# Nanobody substitutions against an HPt domain-containing protein

The target is an HPt domain-containing protein from Fibrobacter intestinalis.

Target sequence: MLSLLERFLNKFAADRSIYEQLVKSLAEKDAKGALAASHSLKGMTANLSMLKLSELFARQVAFFRTDRFEEASAMMPEIDDEFHRMIVLIEE

Starting nanobody, numbered sequentially along the chain: DVQLVESGGGSVQAGGSLRLSCAASGKTSSIRVMGWFRQAPGKEREGVAAGFTRSGITYYADSVKGRFTVSLDNAENTVYLQMNSLKPEDTALYYCAASREINGYLLRAEYWDYWGQGTQVTVSS

Every structure and outcome here is a computer prediction, with nothing measured in the lab.

## Design 1: Thr58Tyr/Gly104Asp

What happens with Thr58Tyr in the nanobody's CDR2 loop and Gly104Asp in CDR3?

Result: The modelled interface deteriorates sharply, with no reliable placement of the binder. Thr58 only grazes target Glu20, and Gly104 lies loosely against target Leu26, Ala27, Lys29, Phe69 and Ser73. Either larger side chain could crowd the site. The starting design remains the current lead.

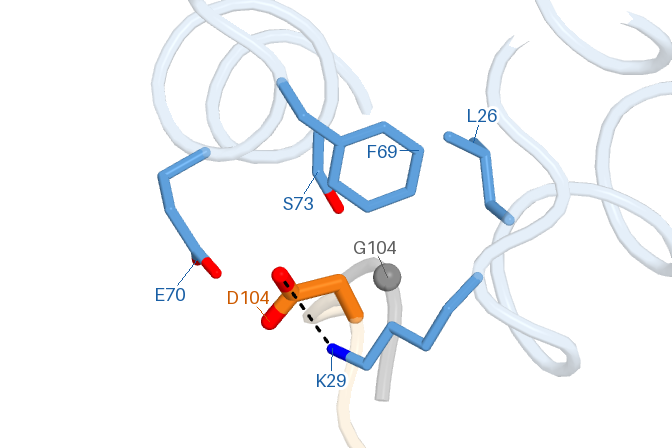
Gly104Asp near target Leu26, Lys29, Phe69 and Ser73, with the old side chain gray, the new one orange and target residues blue. The close-ups each come from a single predicted structure, whose polar contacts are dashed; only those that persist from model to model count as bonds in the text.

## Design 2: Tyr105Trp

How does Tyr105Trp, an exchange of aromatic rings in CDR3, fare?

Result: The modelled interface improves, making this the current lead. Tryptophan keeps tyrosine's packing against target Lys29 and Glu70 but gives up its hydrogen bond to Glu70. That bond appears dispensable, though the contacts do not explain the gain.

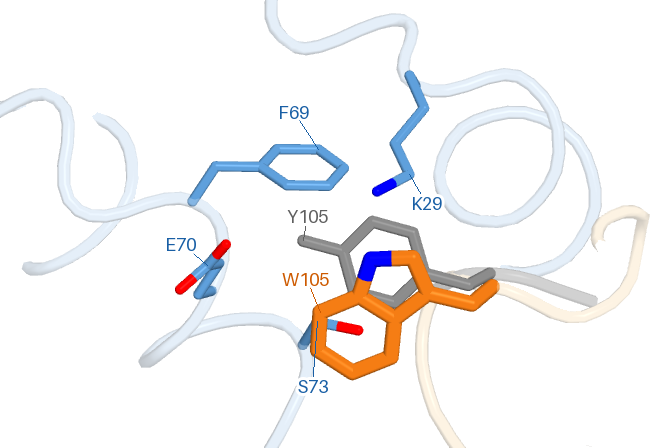
Tyr105Trp with target Lys29, Phe69, Glu70 and Ser73.

## Design 3: Ser55Arg/Thr58Trp

What does Ser55Arg/Thr58Trp do in CDR2?

Result: A large deterioration follows, leaving the binder's position uncertain. In the current lead, Ser55 hydrogen-bonds to target Asp80, while Thr58 skims target Glu20. Arginine could pair with an aspartate, but it may be too long here, or tryptophan too bulky.

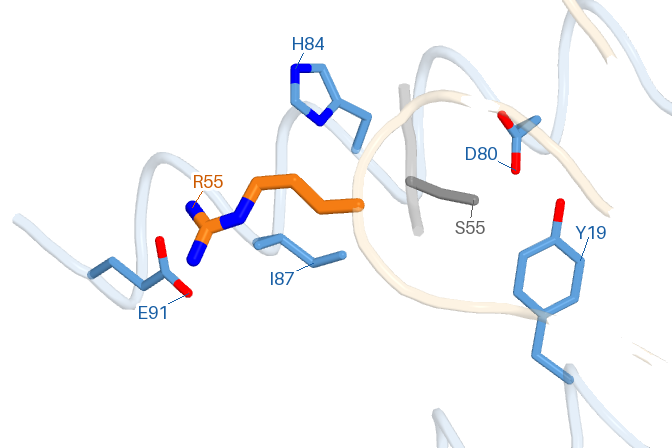
Ser55Arg overlaid on the earlier pose, near target Tyr19, Asp80 and His84.

## Design 4: Leu107Trp

What comes of Leu107Trp in CDR3?

Result: The modelled interface deteriorates, so leucine stays. It rests against target Ala27 and Glu28, whereas tryptophan keeps only Ala27. The rigid ring probably fits this surface less well despite its greater area.

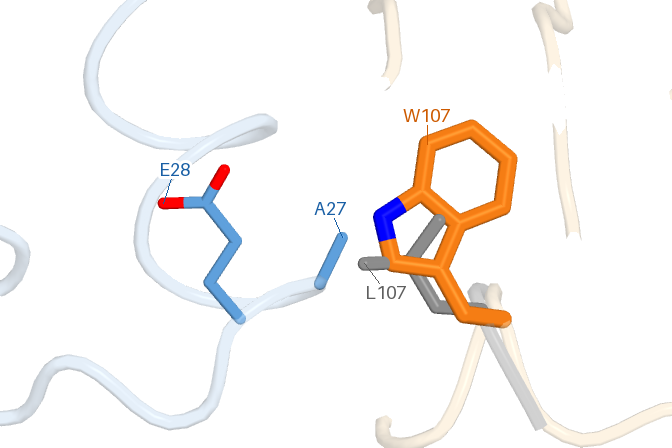
Leu107Trp beside target Ala27 and Glu28.

## Design 5: Ile57Leu/Leu107Tyr

What if Ile57Leu in CDR2 accompanies Leu107Tyr in CDR3?

Result: The deterioration is severe, and no convincing complex emerges. Ile57 normally nestles against target Arg16, Tyr19, Glu20 and Val23, where leucine's different branching may matter. Tyrosine also puts another ring where Leu107 meets target Ala27 and Glu28. Either could be responsible.

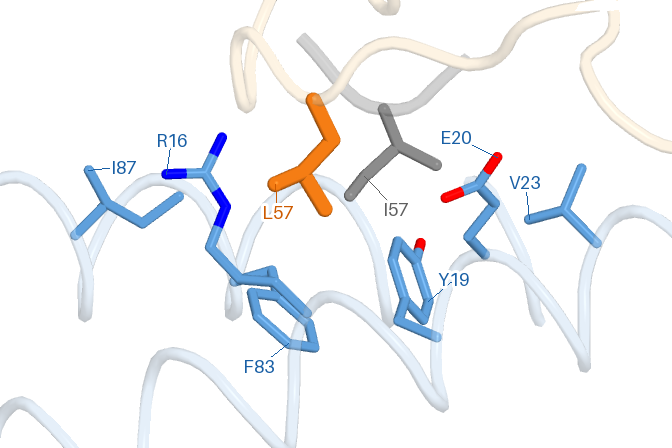
Ile57Leu with target Arg16, Tyr19, Glu20 and Val23.

## Design 6: Phe52Gly/Arg54Val

How does CDR2 respond to Phe52Gly/Arg54Val?

Result: The modelled interface deteriorates greatly and has no dependable geometry. Phe52 lies against target Val23 and Asp80. Arg54 forms a salt bridge to target Asp81, packs against target His84 and hydrogen-bonds to it through its own backbone. Glycine removes the ring and valine the charge, plausibly stripping away important support.

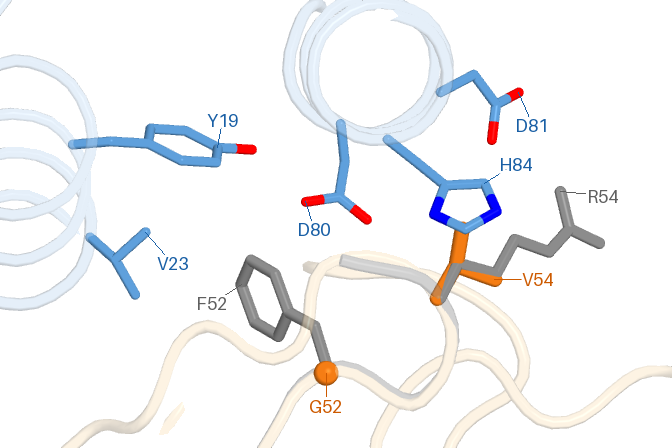
Phe52Gly/Arg54Val overlaid on the earlier pose, near target Val23, Asp80, Asp81 and His84.

## Design 7: Phe52Leu/Gly104Arg

What follows from Phe52Leu in CDR2 with Gly104Arg in CDR3?

Result: Here the modelled interface deteriorates steeply, without a trustworthy pose. Leucine is hydrophobic but lacks the flat face that Phe52 offers target Val23 and Asp80. Arginine replaces a glycine whose backbone hydrogen-bonds to target Ser73. The two effects cannot be separated.

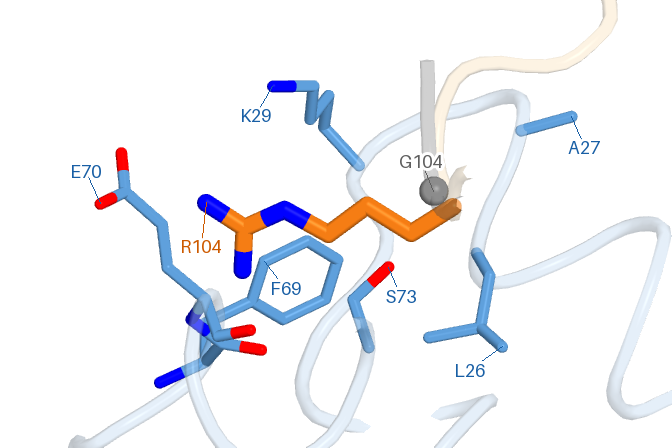
Gly104Arg overlaid on the earlier pose, near target Leu26, Glu70 and Ser73.

## Design 8: Asn103Asp

Does Asn103Asp in CDR3 make a difference?

Result: It does: the modelled interface deteriorates, and asparagine is kept. Both residues merely brush target Ser73, but binder Leu107 loses its packing on target Glu28. The added negative charge may shift the loop along this largely acidic surface.

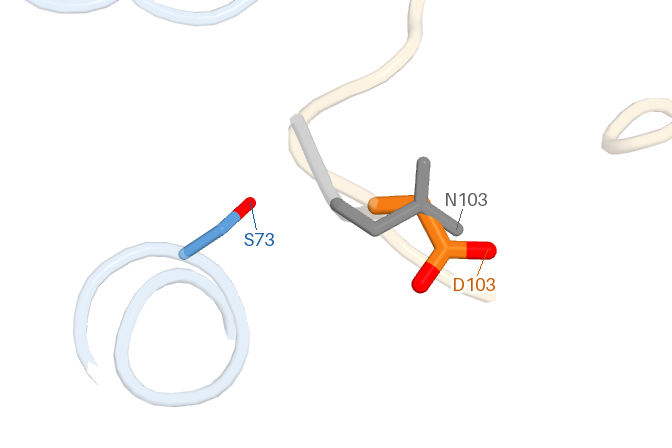
Asn103Asp beside target Ser73.

## Design 9: Phe52Leu/Tyr59Lys

What is the effect of Phe52Leu/Tyr59Lys in CDR2?

Result: The modelled interface deteriorates drastically, and the binder finds no clear position. Both original rings contact target Val23, and Phe52 also meets target Asp80. Losing that aromatic cover is a plausible cause, though neither substitution is tested alone.

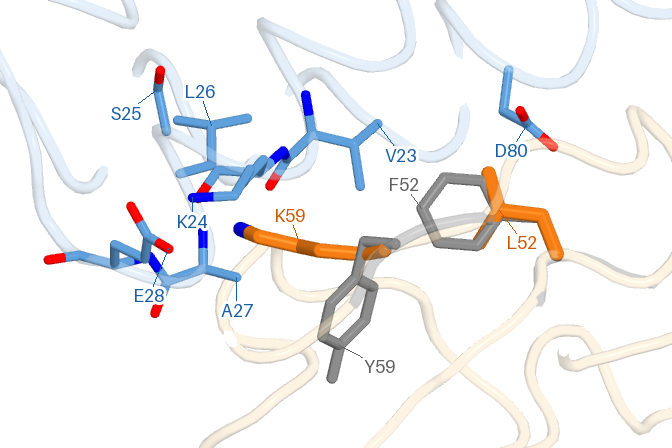
Phe52Leu/Tyr59Lys overlaid on the earlier pose, near target Val23, Lys24, Ala27 and Asp80.

## Design 10: Arg54Gly/Trp105Tyr

Where does Arg54Gly in CDR2 lead when paired with Trp105Tyr in CDR3?

Result: It leads to a large deterioration, with no credible arrangement of the complex. Glycine cannot supply Arg54's salt bridge to target Asp81 or its packing on target His84. Tyrosine at 105 already sits against target Lys29 and Glu70 in the starting design, so losing arginine is the likelier cause.

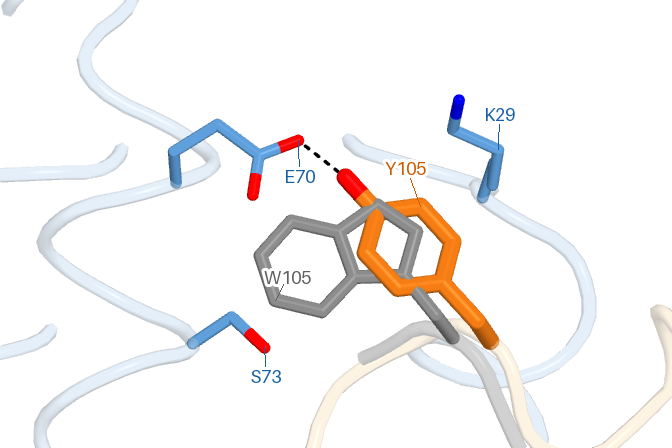
Trp105Tyr with target Lys29, Glu70 and Ser73.

## Design 11: Leu106Phe/Arg108Glu

How does Leu106Phe/Arg108Glu play out in CDR3?

Result: The modelled interface improves, and both substitutions enter the current lead. Phenylalanine packs against target Val23 and Ala27, which leucine hardly reaches. Arg108 puts a positive charge near target Lys29, and glutamate turns that likely repulsion into a salt bridge. Binder Thr58 and Tyr59 also gain hydrogen bonds to target Glu20 and Glu28, respectively. Both substitutions make chemical sense, but their shares are unknown.

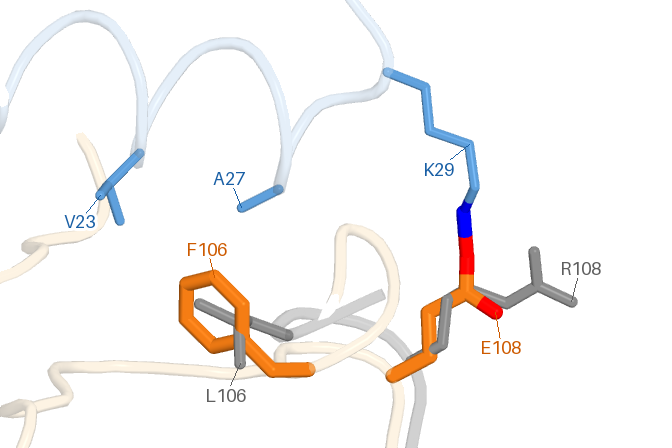
Leu106Phe/Arg108Glu with target Val23, Ala27 and Lys29.

## Design 12: Tyr59Arg

What does Tyr59Arg in CDR2 bring?

Result: This one substitution makes the modelled interface deteriorate sharply, leaving the pose unresolved. Tyr59 lies across target Lys24 and Ala27 and hydrogen-bonds to target Glu28. Arginine might pair with Glu28, but it removes the ring and brings positive charge near Lys24. Tyrosine's mix of packing and neutral hydrogen bonding seems better suited.

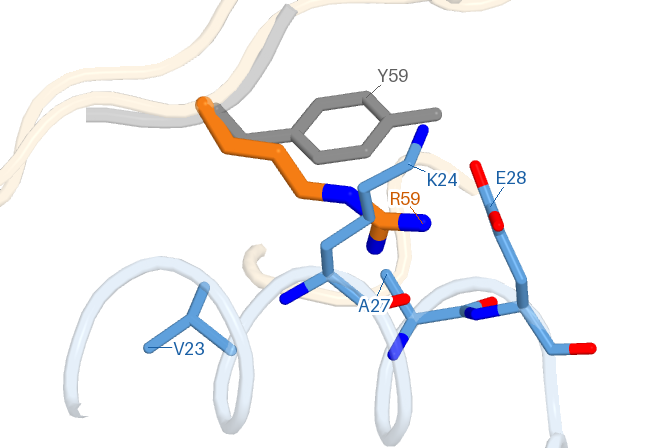
Tyr59Arg overlaid on the earlier pose, near target Lys24, Ala27 and Glu28.

## Design 13: Asn103Thr/Gly104Leu

What happens to CDR3 with Asn103Thr/Gly104Leu?

Result: The modelled interface deteriorates, and the current lead stands. Leucine packs on target Ser73, replacing glycine's glancing contacts with target Leu26, Ala27 and Ser73. However, threonine loses asparagine's light touch on Ser73, and binder Thr58 no longer hydrogen-bonds to target Glu20. A local gain in packing need not help the whole.

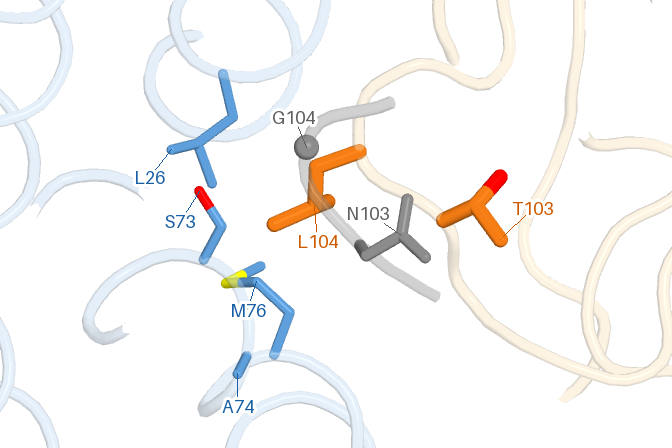
Asn103Thr/Gly104Leu near target Leu26, Ser73 and Ala74.

## Design 14: Arg32Lys/Ile102Arg

How do Arg32Lys in CDR1 and Ile102Arg in CDR3 fare together?

Result: The deterioration is large, with no well-defined complex. Arg32 forms salt bridges to target Asp80 and Asp81, and Ile102 sits against target Met76, Pro77 and Asp80. Lysine keeps the charge but lacks arginine's forked tip, while arginine at 102 puts charge on a partly nonpolar patch. Either mismatch could matter.

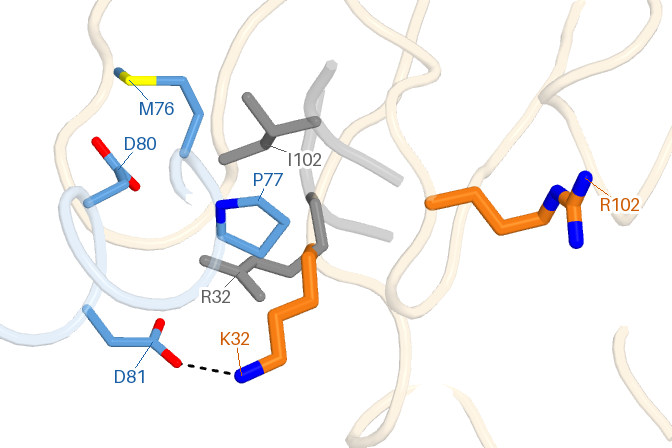
Arg32Lys/Ile102Arg with target Met76, Pro77, Asp80 and Asp81.

## Design 15: Arg54Glu/Ile57Gln

What about Arg54Glu/Ile57Gln in CDR2?

Result: The modelled interface deteriorates heavily, and the binder cannot be placed with confidence. Glutamate would face target Asp81 with a like charge where arginine makes a salt bridge. Glutamine adds polarity where Ile57 meets target Arg16, Tyr19, Glu20 and Val23. Both are plausible costs.

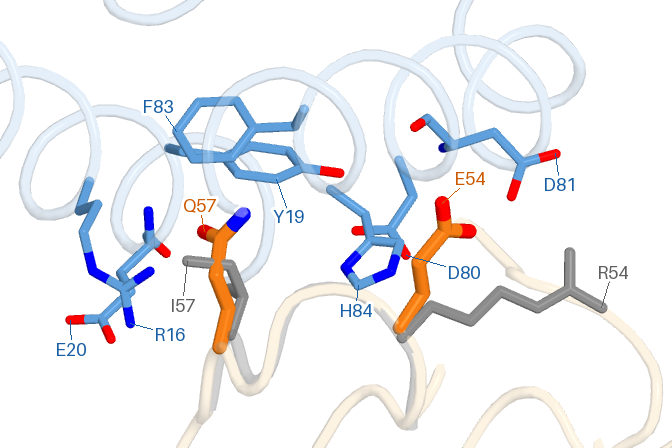
Arg54Glu/Ile57Gln overlaid on the earlier pose, near target Tyr19, Glu20, Asp81 and His84.

## Design 16: Trp105Ala

How much does Trp105Ala in CDR3 change?

Result: The modelled interface holds about level, and the current lead keeps tryptophan. Its packing on target Lys29 and Glu70 shrinks to a faint contact with Lys29, while binder Arg32 gains packing on target Pro77. The large ring appears unnecessary in this setting, so extra surface is a doubtful explanation for design 2.

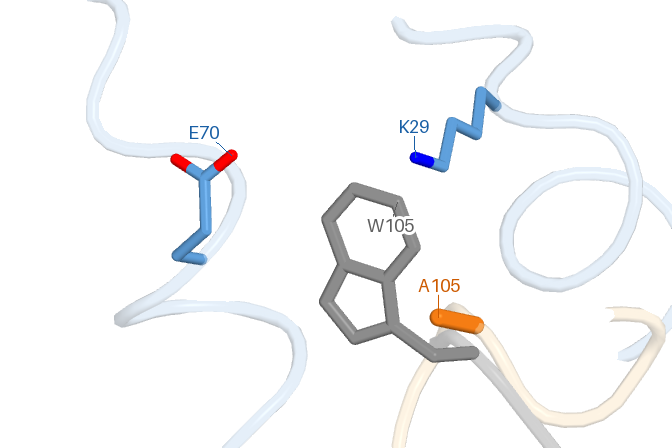
Trp105Ala beside target Lys29 and Glu70.

## Design 17: Ile102Pro/Gly104Arg

What does Ile102Pro/Gly104Arg do in CDR3?

Result: The modelled interface deteriorates greatly. Proline keeps isoleucine's contact with target Pro77 but loses target Met76 and Asp80. Arginine finds no lasting partner where glycine skims target Leu26, Ala27 and Ser73, and binder Thr58 loses its hydrogen bond to target Glu20. Proline's short reach and constrained backbone may contribute.

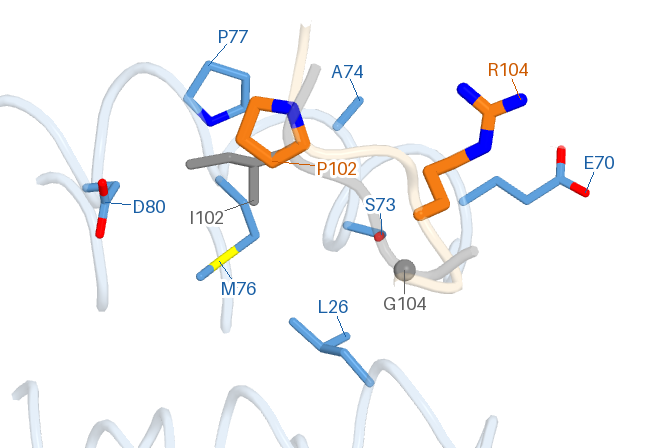
Ile102Pro/Gly104Arg near target Ser73, Met76, Pro77 and Asp80.

## Design 18: Glu101Gly/Gly104Arg

What comes of Glu101Gly/Gly104Arg in CDR3?

Result: The modelled interface improves, giving a new current lead. Neither residue at 101 holds a steady target contact, and Arg104 only brushes target Glu70 and Ser73. The gains lie elsewhere: binder Asn103 packs on target Ala74 and makes a backbone hydrogen bond to target Ser73, while binder Ser55 adds one to target Asp80. These evidently outweigh the lost contacts of binder Ile57, Thr58 and Trp105 with target Arg16, Glu20 and Lys29, respectively.

Glycine at 101 may let the loop resettle, though this is not isolated. Gly104Arg also appears in designs 7 and 17, so its accompanying substitution or background seems decisive.

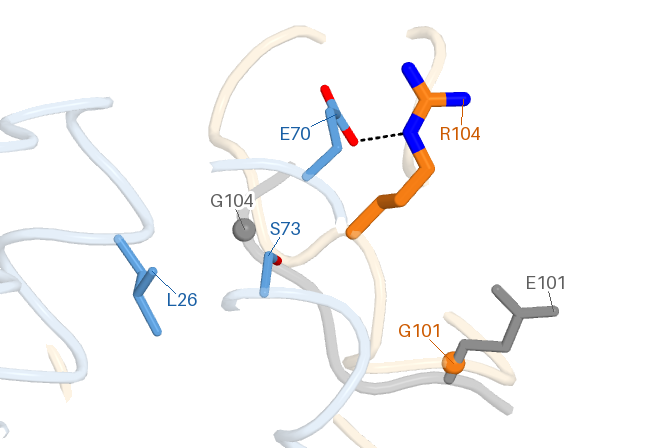
Glu101Gly/Gly104Arg near target Leu26, Glu70 and Ser73.

## The final design

Design 18 is the best overall, with a confidently predicted interface that improves greatly on the start. It carries Glu101Gly/Gly104Arg/Tyr105Trp/Leu106Phe/Arg108Glu.

Final sequence: DVQLVESGGGSVQAGGSLRLSCAASGKTSSIRVMGWFRQAPGKEREGVAAGFTRSGITYYADSVKGRFTVSLDNAENTVYLQMNSLKPEDTALYYCAASRGINRWFLEAEYWDYWGQGTQVTVSS

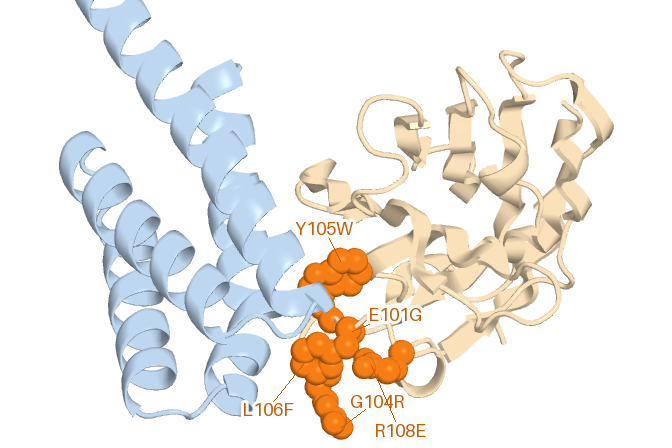
The final complex, with the target pale blue, the binder pale orange and side chains that differ from the start as orange spheres.

## What this target wants from a binder

The predictions favor positive charge facing target Asp80 and Asp81, supplied by binder Arg32 and Arg54, with a small hydrogen-bonding Ser55 alongside. They favor negative charge facing target Lys24 and Lys29, supplied by framework Asp62 and CDR3 Glu108.

Packing comes from binder Phe52 and Ile57 around target Val23, Tyr59 across target Lys24, Ala27 and Glu28, and Ile102 on target Met76 and Pro77. Aromatic side chains seem to suit 52 and 59, and branched hydrophobic ones 57, 102 and 107. Neutral Asn103 holds the loop against target Ser73 and Ala74.

CDR3 appears adaptable. In the final model its rings roughly trade places, with Trp105 on target Val23, Leu26 and Ala27, and Phe106 on target Leu26, Lys29, Phe69 and Glu70.

The clearest things to avoid, each tested alone, are arginine at binder position 59, aspartate at 103 and tryptophan at 107. Replacing Arg32, Phe52, Arg54, Ser55, Ile57 or Ile102, or putting a ring at 58, also looks unfavorable in the models, although that evidence comes only from paired substitutions.